User: The target is a secreted pili protein from Nostocales.

Target sequence: MNGQKLLLISGTIITSNLLISPALCQCSVSSTSVIFGNYDVFSNTPTTSTGSITYDCSAASPTPTLITIDLSPGNSAAYNARELRSINDVINYNLYLDAGGQFIWGNGTNSQHYTSSNLSATVTIYGIIPARQNVKVGNYTDSITATINF

Starting minibinder: MKIDFEFFGEANLGDLEFRKRILEELEKVENLEELEYIYRVFQNKRKNFPDEFNREVERIYREIRKRLKSQ

Backbone model:
Amino acid sequence: MNGQKLLLISGTIITSNLLISPALCQCSVSSTSVIFGNYDVFSNTPTTSTGSITYDCSAASPTPTLITIDLSPGNSAAYNARELRSINDVINYNLYLDAGGQFIWGNGTNSQHYTSSNLSATVTIYGIIPARQNVKVGNYTDSITATINF
Amino acid sequence: MKIDFEFFGEANLGDLEFRKRILEELEKVENLEELEYIYRVFQNKRKNFPDEFNREVERIYREIRKRLKSQ
Repeated sequence: MNGQKLLLISGTIITSNLLISPALCQCSVSSTSVIFGNYDVFSNTPTTSTGSITYDCSAASPTPTLITIDLSPGNSAAYNARELRSINDVINYNLYLDAGGQFIWGNGTNSQHYTSSNLSATVTIYGIIPARQNVKVGNYTDSITATINF
Repeated sequence: MKIDFEFFGEANLGDLEFRKRILEELEKVENLEELEYIYRVFQNKRKNFPDEFNREVERIYREIRKRLKSQ
């Protein structure tokens, strides 16, 4: 009674070496700050300045189809009411996508954000301090985090 | 990916230049809203100014206010 058939098949298994690629390249990013200089409390015109964000996602894998850039609200926690702060006072200001101050640059919720299919660009940040703020002498700052999504 | 950057603004004039600007801006005001703003700017720093200057600003303020209210 033959209860077991032992078949030795000598086979070479050719494994396809699926090489997992090295870690994906990320976007490169740099920026310049928005520096307003002196604020003249007597002026009836806004104080304006610009900064920039430069990104290059052309080496990213998989290739991005959409780039977004969010700005944080800063210390005020309010996109419609950003503040430069000193030890003794605050100055109201905001950051915009446009020179006319129509589109607040934030995170896209209750604000706008940068959106593009371009894999690289230099994007201008428009800073505006409204006129006629009766503020004390001081050094005023805010800290903004930019987040790039791809 | 996150980038931190800081924004800097400064409201700083020397006391003599500030006094000169107060007088110049008072001469330019066209309505009560502008007058009251310049007056508040003055009041915010008046402790740094000579008493003679402060009295002169108060006199000019009252004269302009009277003129603008009569319009």

Expert: All structures and binding outcomes here are computational estimates, and none has been measured.

User: In the first round, what happens with binder Arg21 to Lys?

Expert: It is predicted to be strongly deleterious. Arg21, in the binder's first helix, forms a salt bridge with target Asp40 and rests against target Phe42. With lysine, no reliable bound structure emerges, although the charge is preserved, so the cause is unclear. The starting sequence remains the best design so far.

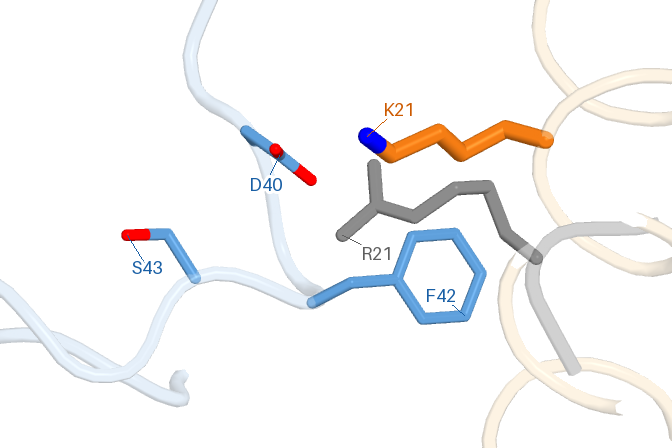
Binder Arg21 to Lys, with the old side chain gray, the new one orange, and target residues, including Asp40 and Phe42, blue. Dashes in these pictures mark polar contacts in a single prediction; the text counts only contacts that most of the models share.

User: What about Asp4 to Glu?

Expert: Computed binding goes up, making this the best design so far. On the binder's strand, Asp4 only grazes target Thr145, whereas the longer glutamate lies against both Thr145 and Thr147. The binder also shifts: its Phe5 gains target Ile148 and its Phe18 gains target Val41, while its Tyr37 loses hydrogen bonds to the target backbone at Gln133 and Asn134. Extra reach may help, directly or through that repositioning.

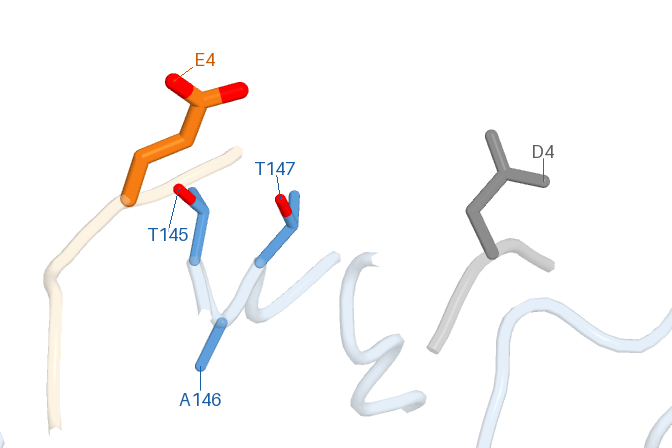
Asp4 to Glu near target Thr145 and Thr147, with the old binder laid onto the new pose.

User: And Glu10 to Lys?

Expert: The change is predicted to be neutral and is not kept. Either residue makes backbone hydrogen bonds with target Val34 and Phe36 and touches target Ile35 and Thr141. This strand position seems to depend on its backbone and side-chain carbons more than on charge.

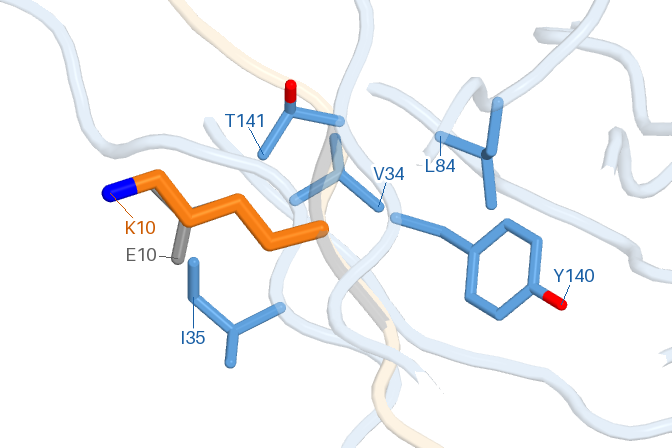
Glu10 to Lys beside target Val34, Ile35 and Thr141.

User: How do Ile3 to Ala, Phe5 to Met and Glu6 to Asp fare together?

Expert: They are far inferior by the score and are dropped. Binder Ile3 and Phe5 originally pair with the target backbone at Ile148 and Ala146, covering hydrophobic residues such as Phe150 and Val29. Their replacements pair with target Asp142 and Tyr140 instead, so the strand sits in a different register. Binder residue 6 trades a hydrogen bond to target Ser143 for backbone bonds to Gly37 and Tyr39. Smaller side chains may anchor the original alignment less well.

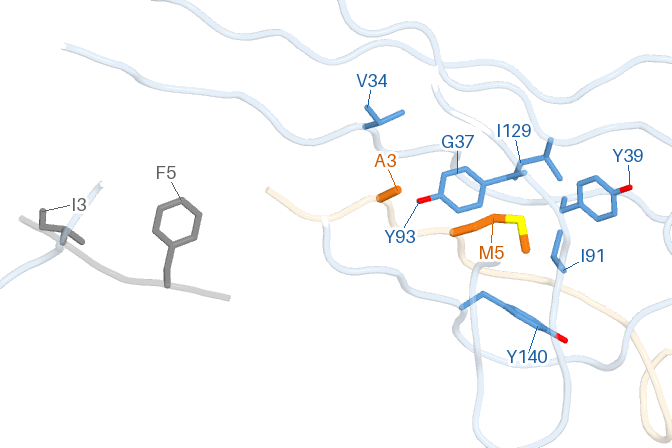
Phe5 to Met and Ile3 to Ala near target Tyr39, Tyr93 and Tyr140, with the old binder laid onto the new pose.

User: What comes of Ala11 to Leu, Asn12 to His and Ile38 to Trp?

Expert: Computed binding falls sharply, with no dependable pose, so the set is discarded. Binder Ala11 sits against target Phe36, Asn12 pairs with the target backbone at Gly37 and Tyr39, and Ile38, in the second helix, touches target Phe42. Every replacement is larger, suggesting crowding, but none can be singled out.

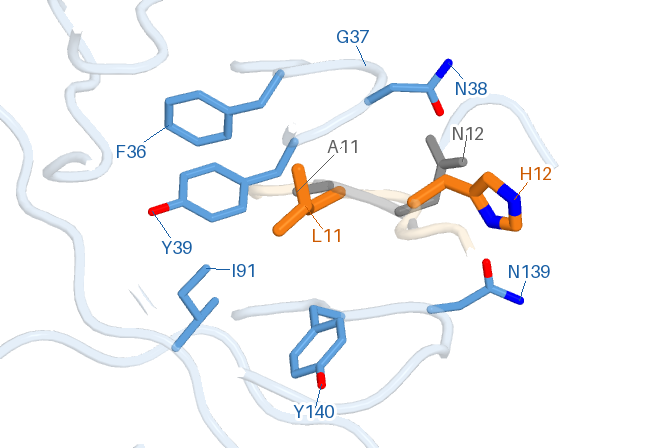
Ala11 to Leu and Asn12 to His near target Phe36, Gly37 and Tyr39.

User: What does Leu13 to Asn do?

Expert: It is predicted to diminish binding, so leucine stays. At the end of the binder's strand, Leu13 nestles against target Val135 and Val137 and makes a backbone hydrogen bond with Gly138. Asparagine loses that bond and only brushes the surface. A polar amide is probably a poor partner for these valines.

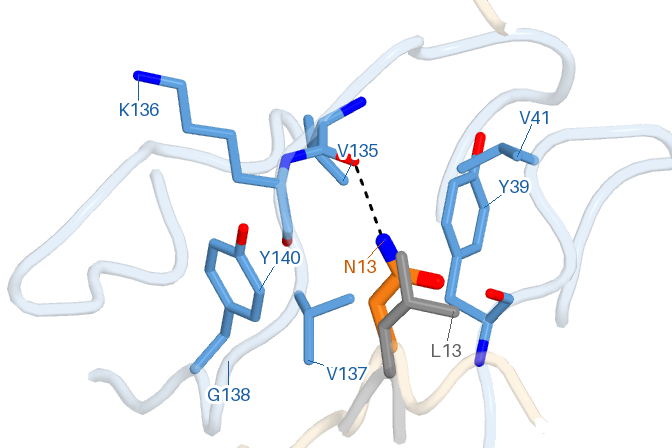
Leu13 to Asn beside target Val135, Val137 and Gly138.

User: How about Glu10 to Val, Ile22 to Leu and Glu25 to Phe?

Expert: This combination is inferior by the score and is not adopted. Binder residues 22 and 25, in the first helix, still touch target Phe42. Val10, however, loses the backbone bonds to target Val34 and Phe36 and merely skims Gly37. Disrupted strand pairing is a plausible cause, though any of the changes could bring it about.

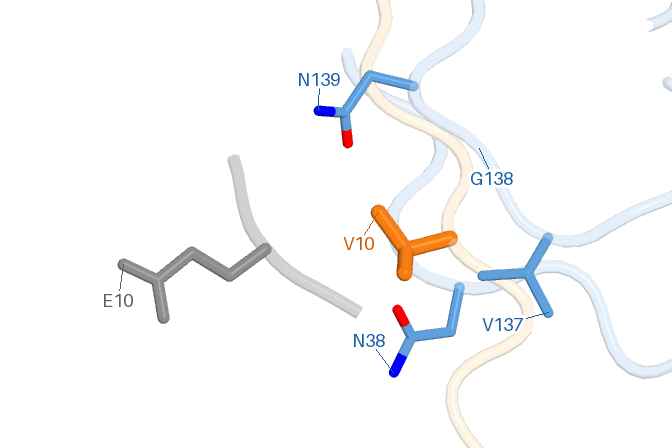
Glu10 to Val near target Asn38 and Asn139, with the old binder laid onto the new pose.

User: And Phe18 to His, Arg21 to Trp and Tyr37 to Trp?

Expert: They are predicted to be highly deleterious and are left behind. Binder Phe18 covers target Val41, Phe42 and Val137, Arg21 pairs with target Asp40, and Tyr37 hydrogen-bonds to the backbone of target Val41. The variant has no trustworthy pose. Losing a hydrophobic ring, a positive charge and a hydroxyl together may undermine the helices' fit around this loop.

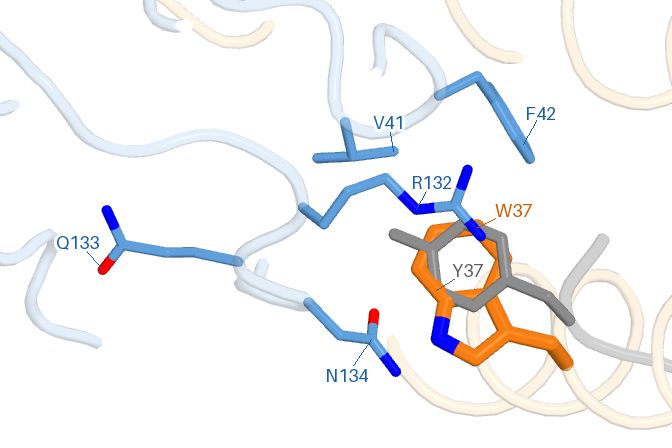
Tyr37 to Trp near target Val41, Phe42 and Arg132.

User: What happens with Phe5 to Ile, Asn12 to Ser and Ile22 to Val?

Expert: Computed binding rises greatly, and this becomes the best design so far. Binder Ile5 keeps the backbone bond to target Ala146 and contacts Val29, Ser30 and Ser31, giving up phenylalanine's reach to Ile53 and Ile148. Binder Ser12 retains its backbone pairing, and Val22 still meets target Phe42. Elsewhere, binder Asn44 gains hydrogen bonds with target Asn134 and Lys136. Isoleucine's preference for strands may help, as may a better-seated second helix, but the credit cannot be divided.

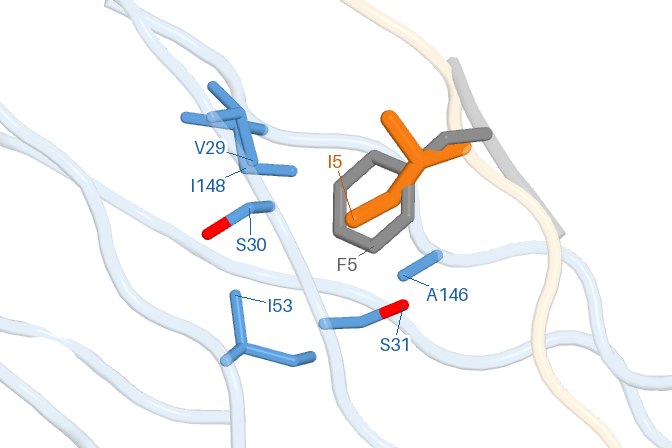
Phe5 to Ile near target Val29, Ser31 and Ala146.

User: What about Lys2 to Gly, Phe7 to Tyr and Glu25 to Gln?

Expert: These are predicted to diminish binding severely, leaving no credible complex, and are not kept. Binder Phe7 occupies a hydrophobic pocket lined by target Leu71, Leu95, Ile125 and Ile144, where burying a hydroxyl could be costly. Glycine also removes the side chain that meets target Thr147 and may loosen the strand, while Gln25 alters a neighbor of target Phe42. Any of these could contribute.

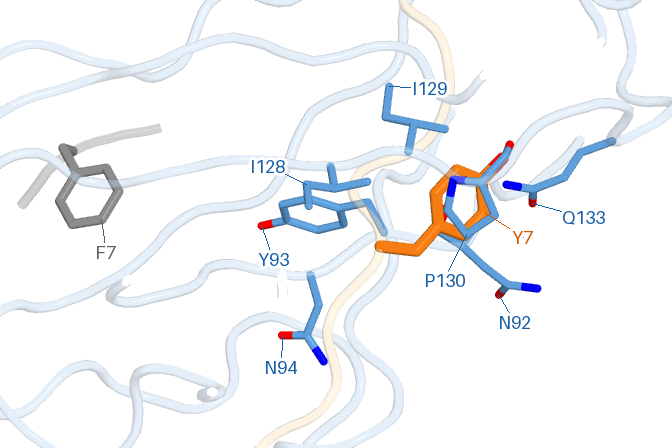
Phe7 to Tyr, with the variant laid onto the earlier design's pose and target Asn92, Tyr93 and Asn94 drawn.

User: How do Asp15 to Pro, Arg21 to Lys and Val41 to Asn turn out?

Expert: The set is predicted to be beneficial and becomes the best design so far. Binder Pro15 rests on target Val137, which aspartate hardly reaches, and proline often suits the start of a helix. Binder Asn41 keeps valine's contacts with target Val41, Phe42 and Asn134, while binder Tyr37 gains a hydrogen bond to the backbone of target Arg132. Lys21 preserves the salt bridge to target Asp40 here, so its effect in the first round apparently depends on the surrounding sequence.

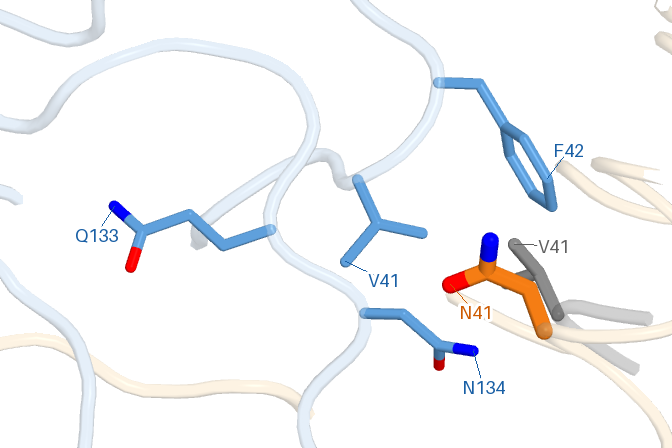
Binder Val41 to Asn beside target Val41, Phe42 and Asn134.

User: And Lys2 to Met?

Expert: Computed binding is essentially unchanged, so lysine stays. Both side chains lie along target Thr147 and Asn149, suggesting that a long chain serves this binder position with or without a charge.

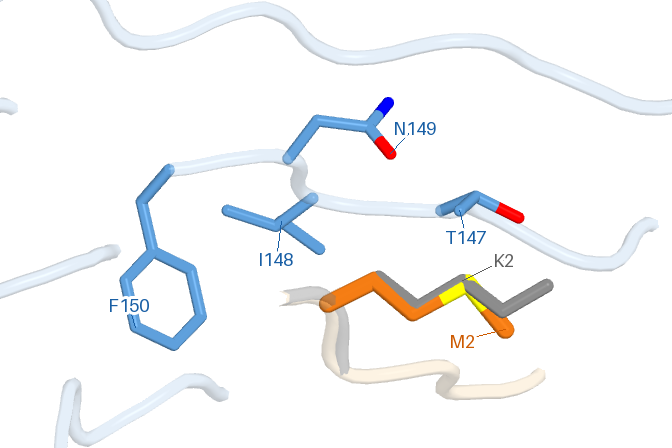
Lys2 to Met beside target Thr147 and Asn149.

User: What follows from Phe8 to Lys, Glu10 to Asp and Leu13 to Gly?

Expert: The variant is much inferior by the score, lacks a reliable pose and is set aside. In the best design so far, binder Phe8 touches target Ser143, Glu10 touches Ile35, and Leu13 covers Val135 and Val137, all while pairing through their backbones. Aspartate and glycine favor strands poorly and offer less surface, which may weaken both pairing and packing.

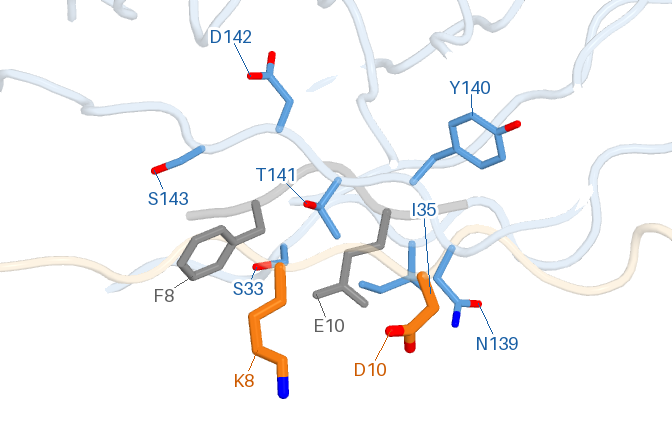
Glu10 to Asp and Phe8 to Lys near target Ser33, Ile35 and Ser143, with the variant laid onto the earlier design's pose.

User: What about Ser12 to Leu, Leu13 to Gln and Lys21 to Met?

Expert: Computed binding drops steeply, and none is carried forward. Backbone pairing survives, and binder Leu12 adds a contact with target Asn139. But binder Gln13 loses target Val135, and uncharged Met21 gives up both the salt bridge to target Asp40 and the contact with Phe42. Those losses probably outweigh the gain.

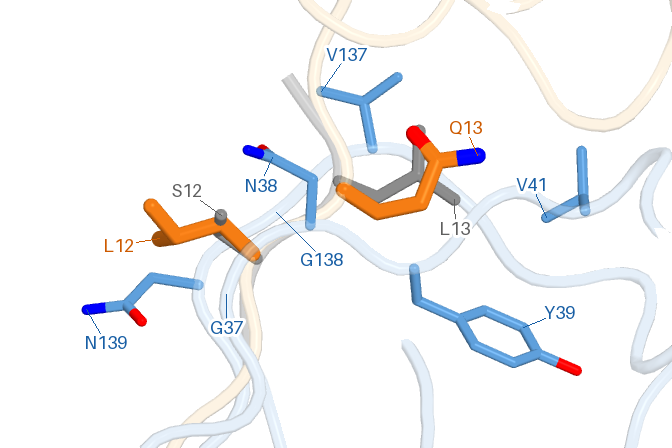
Leu13 to Gln and Ser12 to Leu near target Tyr39, Val137 and Asn139.

User: How do Glu6 to Asp, Leu13 to Phe and Arg40 to Asn compare?

Expert: They are predicted to be strongly deleterious and are dropped. Binder Asp6 hydrogen-bonds to target Thr145 and Ser31 instead of Ser143, and binder residue 40 stays at the fringe of target Asn134. Binder Phe13 touches target Val41, Val135 and Lys136 but loses Val137, as does binder Lys45. Shape may matter at position 13 as well as hydrophobicity, though that change is not isolated.

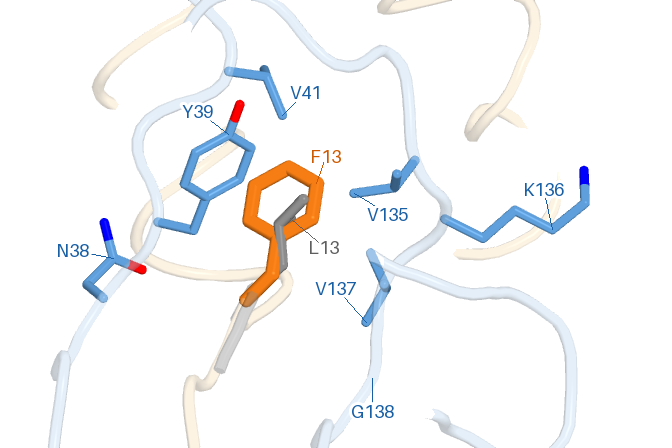
Leu13 to Phe near target Val41, Val135 and Val137.

User: And Leu13 to Ala, Glu34 to Gln and Lys45 to Gln?

Expert: Together they are predicted to diminish binding greatly, so the best design so far stands. Binder Ala13 no longer reaches target Val135. In the second helix, Gln34 loses the salt bridge to target Arg132, and Gln45 loses the hydrogen bond to target Asn134, though it gains one to the backbone of Val137. Reduced packing and the missing charge pair are both plausible causes.

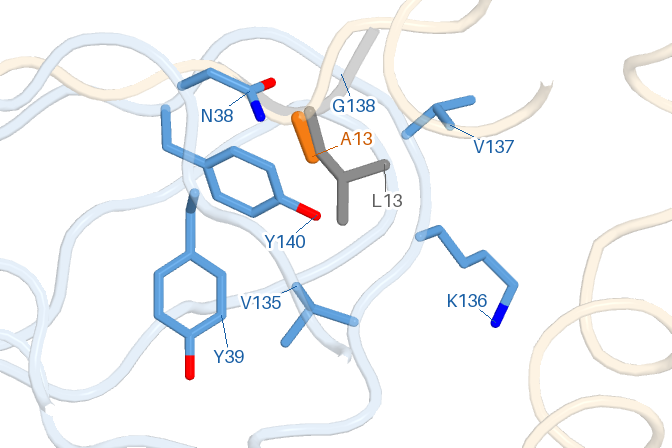
Leu13 to Ala near target Val135, Val137 and Gly138.

User: What happens with Glu4 to Lys, Gly9 to Ala and Asn41 to Val?

Expert: Computed binding goes down, and the changes are not kept. Binder Lys4 and Val41 retain their predecessors' contacts. Binder Ala9 still pairs with target Asp142 and adds a methyl against target Tyr93, where room may be limited. Binder Tyr37 also loses its hydrogen bond to the backbone of target Arg132. These small differences do not settle the cause.

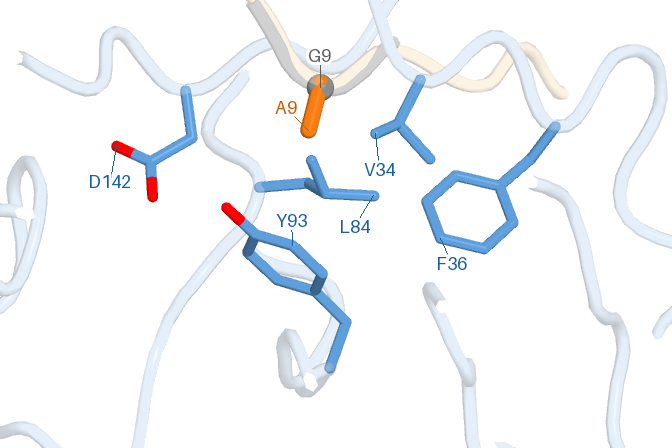
Gly9 to Ala near target Phe36, Tyr93 and Asp142.

User: Which design is best overall, and what does this target want from a binder?

Expert: The best carries Asp4 to Glu, Phe5 to Ile, Asn12 to Ser, Asp15 to Pro, Arg21 to Lys, Ile22 to Val and Val41 to Asn. It is far superior to the start by the score, with a confidently predicted interface.

Final sequence: MKIEIEFFGEASLGPLEFRKKVLEELEKVENLEELEYIYRNFQNKRKNFPDEFNREVERIYREIRKRLKSQ

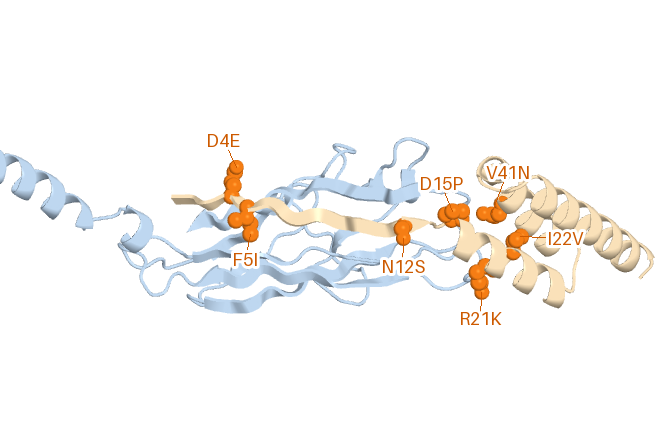
The final complex, with the target pale blue, the binder pale orange and side chains that differ from the start as orange spheres.

The predictions favor a binder strand that pairs with the target backbone along Gly138 to Phe150 on one side and Ser33 to Tyr39 on the other. Hydrophobic binder residues anchor it: Ile3 and Ile5 near target Val29, Phe7 in the pocket by target Leu95, and Leu13 against target Val135 and Val137. Small residues appear to suit binder positions 9, 11 and 12, and longer ones 2, 4 and 10, with charge mattering little at 2 and 10.

On the helices, the predictions favor binder Phe18, Val22, Tyr37 and Ile38 around target Phe42, a positive residue at 21 facing target Asp40, and Glu34 facing target Arg132. Binder Pro15 meets target Val137, while polar Asn44 and Lys45 hydrogen-bond to the target loop around Asn134.

They argue against replacing Leu13, adding polarity at Phe7, crowding the small strand positions or removing either salt bridge. Of these, only the Leu13 warning has support from a single change; the rest are inferred from combinations.